Client: The target is a thioredoxin-like protein from Enterobacteriaceae.

Target sequence: MLPREEELKAQQAMQLMQESNYTDALPLLKDAWQLSNQNGEIGLLLAETLIALNRSEDAEAVLKTIPLQDQDTRYQGLVAQIELLKQAADTPEIQQLQQQVAENPEDAALATQLALQLHQVGRNEEALELLFGHLRKDLTAADGQTRKTFQEILAALGTGDALASKYRRQLYALLY

Starting minibinder: SSEDDREEEAEEILELMRLLEKAMKKRKFPERAPEIVEIIEKAMEEGDVEGIESLARFLKRLIKRFQ

Consultant: All structures and outcomes here are computational predictions about the interface, not measurements.

Client: Does leucine in place of the binder's Phe58 make it stick better?

Consultant: No, predicted binding is far worse. Phe58, on helix 3, rests against the target's Ile51, Gln81, Leu84 and Leu85, while leucine reaches only Gln81. This largely hydrophobic patch probably needs the ring's breadth.

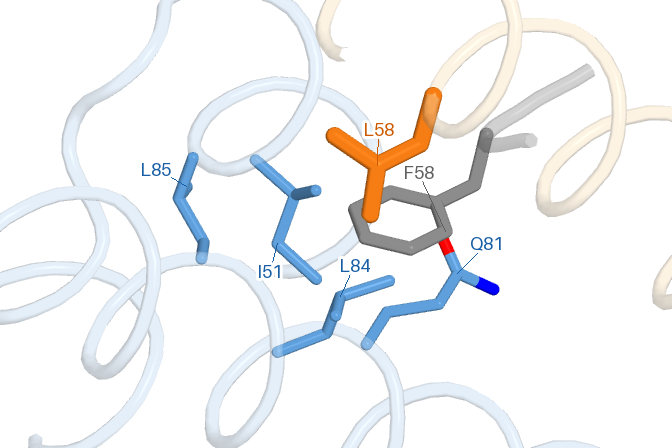
Leucine (orange) in place of Phe58 (gray), with target Ile51, Gln81, Leu84 and Leu85 (blue). The close-ups each come from a single predicted structure, whose polar contacts are dashed; only those that persist from model to model count as bonds in the text.

Client: How do you rate methionine in place of Phe29?

Consultant: Neutral, most likely. This loop position trades a glancing touch on target Gln87 for packing against Ala88, apparently too little to matter. The starting design stays.

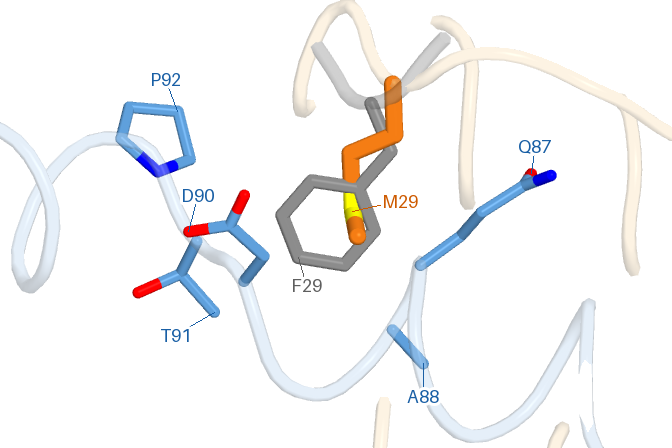
Methionine in place of Phe29, near target Gln87 and Ala88.

Client: What is expected from phenylalanine in place of Arg61?

Consultant: Probably much weaker binding. Arg61, on helix 3, hydrogen-bonds to target Tyr22 and lies against Ala52. Phenylalanine's side chain cannot make that bond, though its own placement is uncertain.

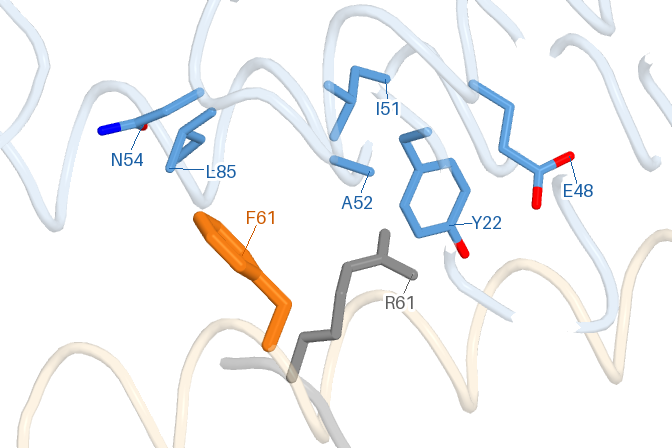
Phenylalanine in place of Arg61, near target Tyr22 and Ala52.

Client: Is binding better or worse with leucine in place of Arg57?

Consultant: Worse, as modelled. Arg57, also on helix 3, forms a salt bridge with target Glu48, whereas uncharged leucine finds no lasting partner.

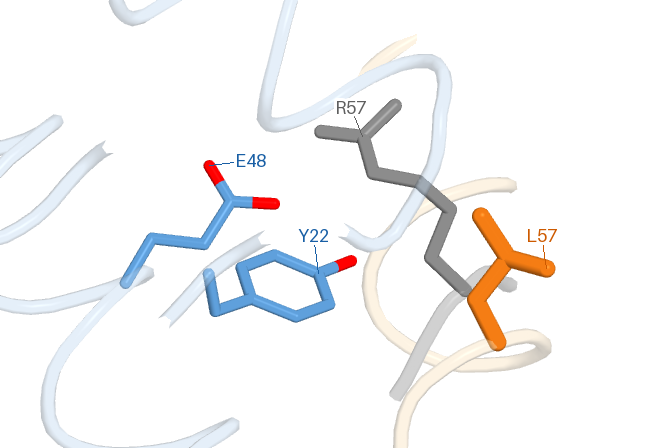
Leucine in place of Arg57, with target Tyr22 and Glu48.

Client: Does lysine in place of Ser54 improve or worsen binding?

Consultant: It is predicted to worsen it. Ser54 hydrogen-bonds to target Glu48 and Gln81. Lysine makes a salt bridge to Glu48, but the binder's Arg57 loses its own, and binder Asp48 loses its hydrogen bonds to target Thr73 and Arg74. The long side chain seems to disrupt an existing network.

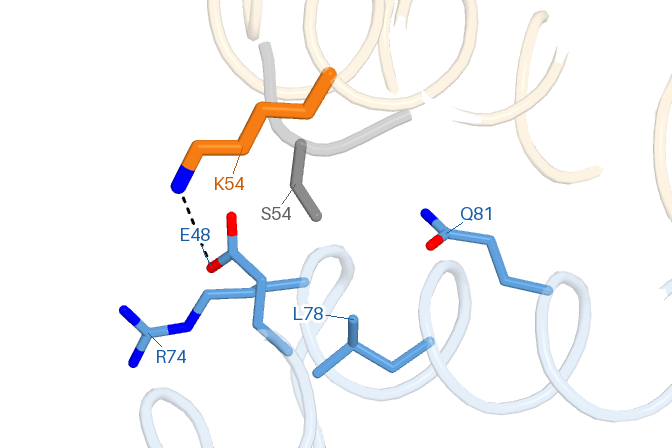
Lysine in place of Ser54, near target Glu48 and Gln81.

Client: Does the binder hold better with serine in place of Arg32, methionine in place of Ile36 and serine in place of Asp48?

Consultant: No, predicted binding stays roughly level, so none is kept. The loop serines only graze target Gln87 and Thr73, and Asp48's hydrogen bonds disappear. Methionine keeps target Leu84 and adds Gln87, while the binder shifts to bring its Ile39 and Ile40 against Leu84, perhaps compensating.

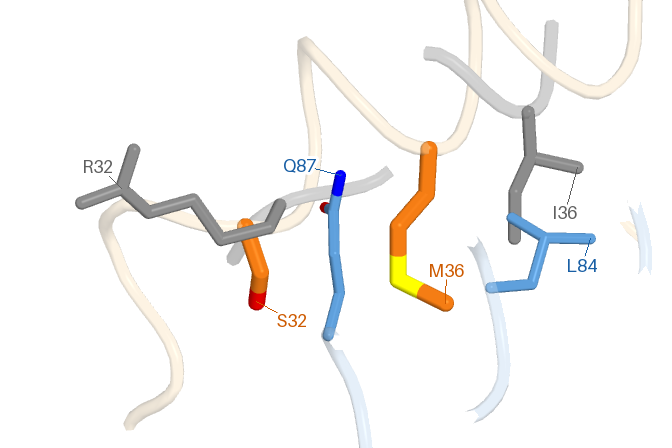
Methionine in place of Ile36 and serine in place of Arg32, near target Leu84 and Gln87, with the old binder overlaid on the new pose.

Client: Rate tyrosine in place of Phe29, leucine in place of Ile39 and aspartate in place of Glu46.

Consultant: Harmful together, the predictions suggest. Tyrosine gains a hydrogen bond to target Ala88's backbone, and aspartate settles against Thr73. However, position 39 on helix 2 leaves target Gln76 and Gly77 for Ala80, and the binder's Asp48 and Ser54 lose hydrogen bonds. This step cannot single out a culprit.

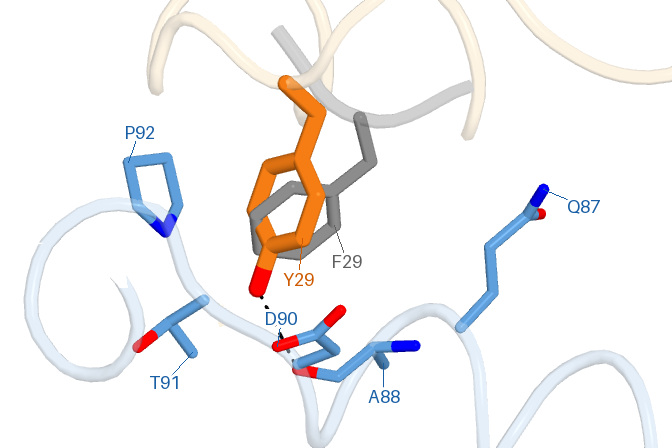
Tyrosine in place of Phe29, near target Ala88, Thr91 and Pro92.

Client: What should I expect from proline in place of Ile39, aspartate in place of Lys42 and histidine in place of Leu55?

Consultant: Probably diminished binding. Aspartate loosens lysine's contact with target Thr73, and histidine meets Gly77 where leucine met Gln81. Proline retains target Gln76 and Gly77 and adds Ala80, but may strain helix 2.

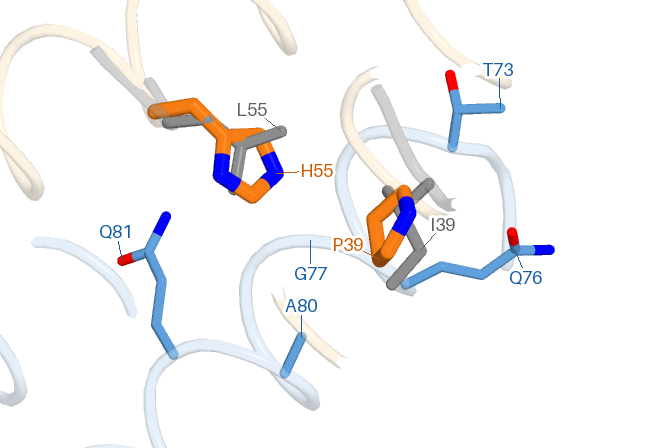
Proline in place of Ile39 and histidine in place of Leu55, near target Gln76, Gly77 and Gln81.

Client: Is it better or worse with leucine in place of Glu31, glutamine in place of Ile39 and glutamine in place of Asp48?

Consultant: Worse, by prediction. Leucine gains target Leu84, but the binder's Gln39 merely brushes target Ala80, and its Gln48 touches target Thr73 without aspartate's hydrogen bonds. Those losses plausibly outweigh the gain.

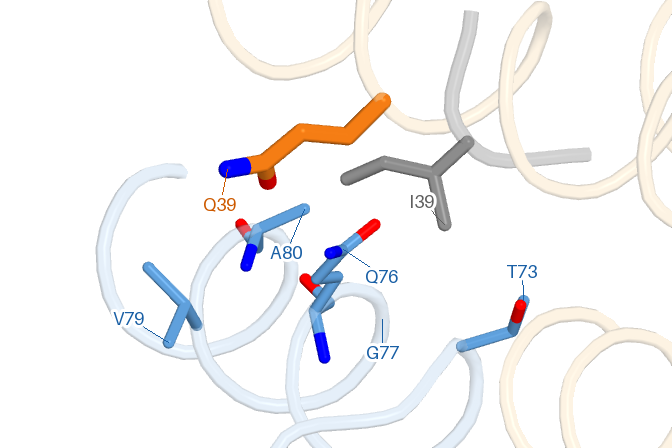
Glutamine in place of Ile39, near target Gln76, Gly77 and Ala80.

Client: Does tyrosine in place of Phe29, alone, improve or worsen binding?

Consultant: It improves predicted binding, giving the best design so far. Phenylalanine hardly reaches target Gln87; tyrosine hydrogen-bonds to Ala88's backbone and lies along Ala88, Asp90, Thr91 and Pro92. Binder Met24 also gains target Gln87. The hydroxyl probably anchors the ring, suggesting that the accompanying replacements account for the earlier setback.

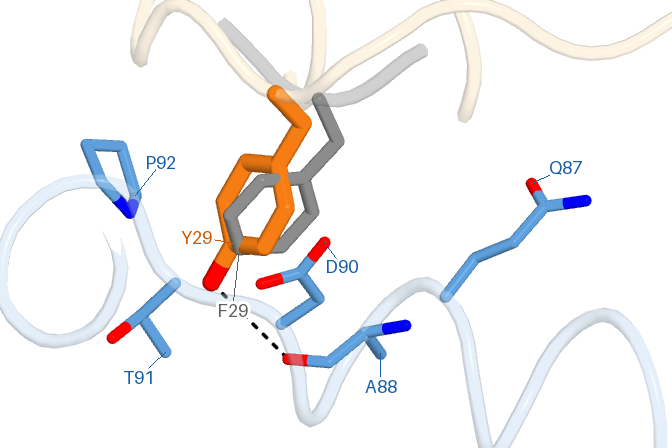
Tyrosine in place of Phe29, near target Ala88, Asp90, Thr91 and Pro92.

Client: Does that design stick better with alanine in place of Glu11, lysine in place of Arg32 and aspartate in place of Glu46?

Consultant: No, computed binding is worse. Position 32 swaps target Gln87 for a salt bridge with Glu83, positions 11 and 46 still make little or no contact, and binder Leu55 loses target Gly77. These contacts do not clearly explain the decline.

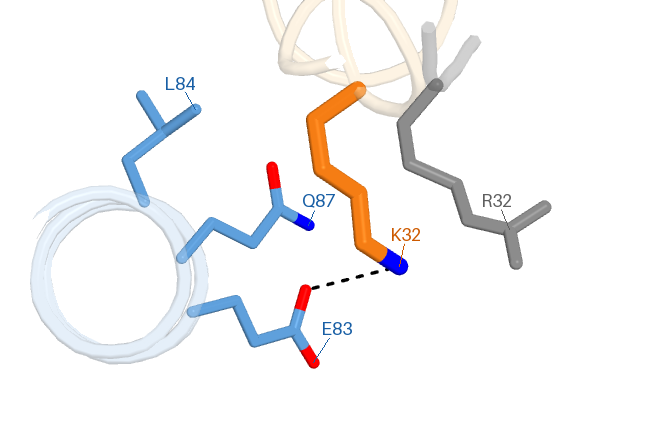
Lysine in place of Arg32, near target Glu83 and Gln87, with the old binder overlaid on the new pose.

Client: Rate asparagine in place of Glu35, tryptophan in place of Asp48 and glutamate in place of Gly51.

Consultant: Very harmful, going by the predictions. Position 35 stays off the interface. Tryptophan leans on target Thr73 but forfeits aspartate's hydrogen bonds. Glutamate presses against target Arg74, which loses its salt bridge to binder Glu50, and binder Ser54 lets go of target Gln81. Added bulk may be crowding this polar region.

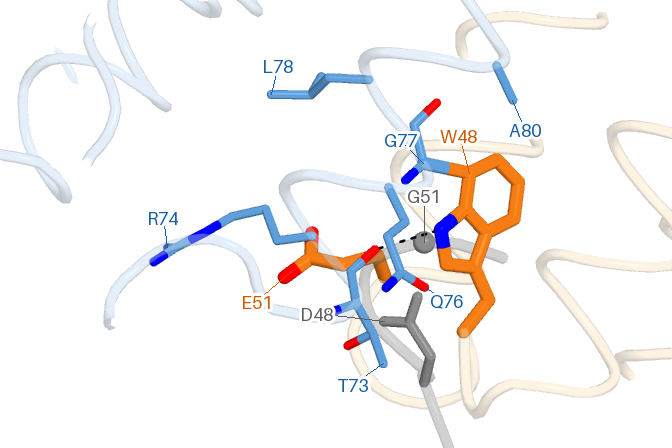
Tryptophan in place of Asp48 and glutamate in place of Gly51, near target Thr73 and Arg74, with the old binder overlaid on the new pose.

Client: What is expected from lysine in place of Glu11, glycine in place of Lys28 and valine in place of Leu62?

Consultant: Probably improved binding, and all three join the best design so far. The contacts do not explain why. Position 11 has no stable contact either way, 28 still skims target Pro92, and 62 still skims Leu84 and Leu85. Binder Tyr29 even loses target Asp90, and binder Arg65 its hydrogen bond to target Asn54.

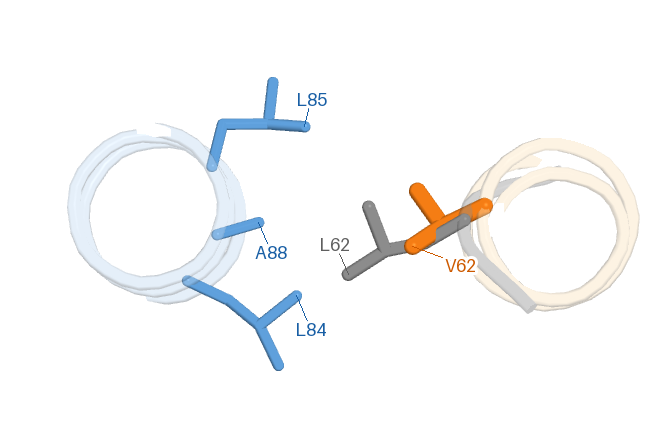
Valine in place of Leu62, near target Leu84, Leu85 and Ala88.

Client: Is proline in place of Arg27 better or worse than the best design so far?

Consultant: Far worse, as modelled. Arginine lightly touches target Pro92 and Glu93; proline holds nothing. Binder Tyr29 loses its bond to target Ala88, and binder Leu20 leaves target Leu84. Lacking a backbone amide hydrogen, proline may distort helix 1 and the following loop.

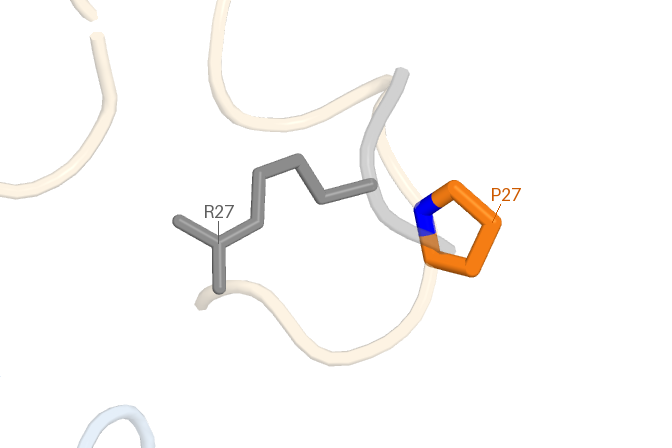
Proline in place of Arg27, with no target residue close enough to draw.

Client: Does methionine in place of Gly51 improve or worsen binding?

Consultant: It is expected to worsen it. Glycine, on helix 3, scarcely meets target Arg74, while methionine covers Thr73, Arg74 and Gly77. But the binder's Ile39 and Leu55 lose Gly77, and its Asp48 loses the bond to Arg74's backbone. Glycine seems to leave its neighbours room.

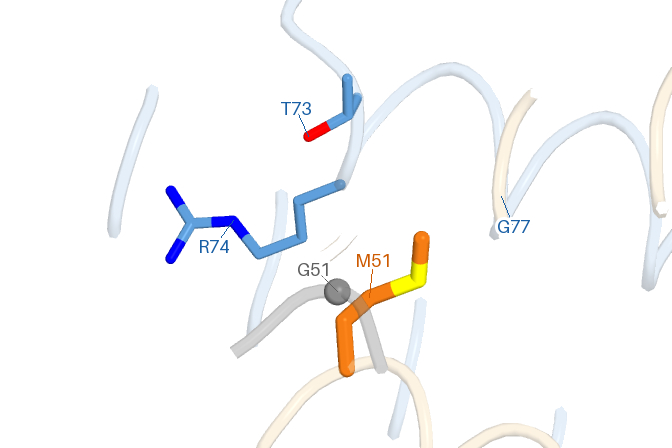
Methionine in place of Gly51, near target Thr73, Arg74 and Gly77.

Client: Does isoleucine in place of Arg27 strengthen binding?

Consultant: No, predicted binding stays about the same, so arginine remains. Isoleucine trades faint contacts for packing against target Leu84 and Ala88, but binder Tyr29 slips off target Thr91 and Pro92. This suggests that proline's penalty reflects its backbone more than the missing arginine.

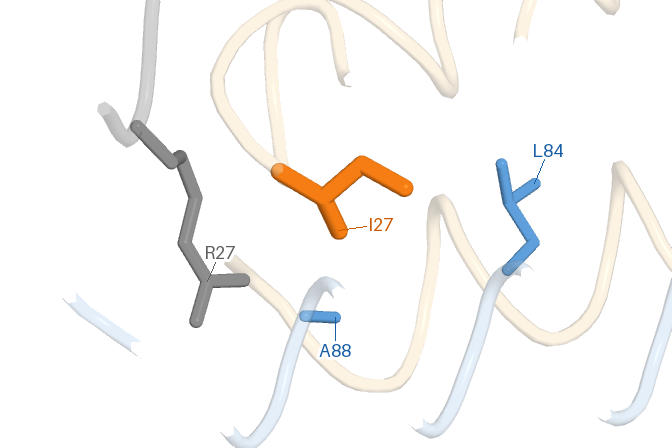
Isoleucine in place of Arg27, near target Leu84 and Ala88, with the old binder overlaid on the new pose.

Client: How do you rate glutamate in place of Arg57?

Consultant: Most likely harmful, by prediction. The salt bridge with target Glu48 disappears, and glutamate finds no stable contact. The binder shifts, moving its Tyr29 hydrogen bond from target Ala88 to Gln87. As with leucine, losing the positive charge seems costly.

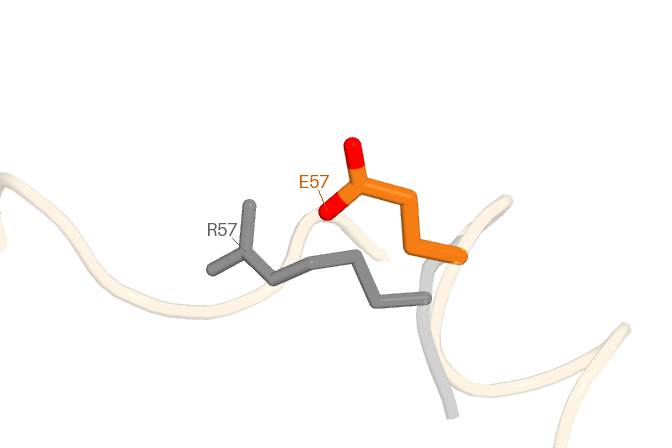
Glutamate in place of Arg57, with the old binder overlaid on the new pose and no target residue close enough to draw.

Client: Which design comes out best overall?

Consultant: The one with lysine in place of Glu11, glycine in place of Lys28, tyrosine in place of Phe29 and valine in place of Leu62. It is predicted to bind far better than the start, with a confidently modelled interface.

Its sequence: SSEDDREEEAKEILELMRLLEKAMKKRGYPERAPEIVEIIEKAMEEGDVEGIESLARFLKRVIKRFQ

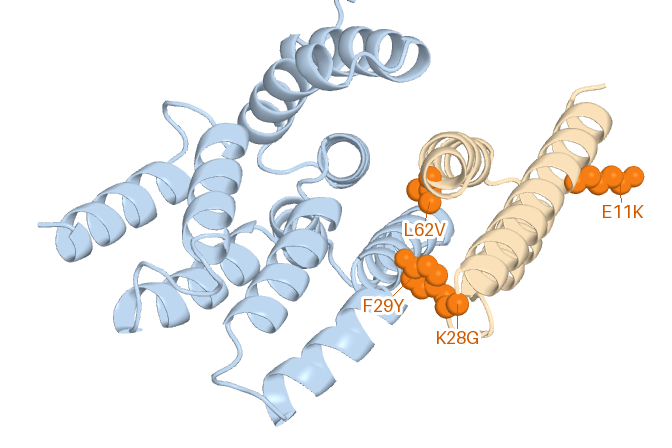
The final complex, with the target pale blue, the binder pale orange and side chains that differ from the start as orange spheres.

Client: What does this target want from a binder?

Consultant: On helix 3, the predictions favor a broad aromatic at 58 against the target's hydrophobic patch, arginine at 61 for target Tyr22, a positive charge at 57 for target Glu48, and a small hydrogen-bonding residue at 54. In the loops, they favor tyrosine at 29 for target Ala88's backbone. Aspartate at 48, bonding to target Thr73 and Arg74, and helix 2's isoleucine at 39 also look worth keeping, though both change only in combinations.

They disfavor bulk at 51, proline at 27, and new contacts that cost the binder its established hydrogen bonds and salt bridges.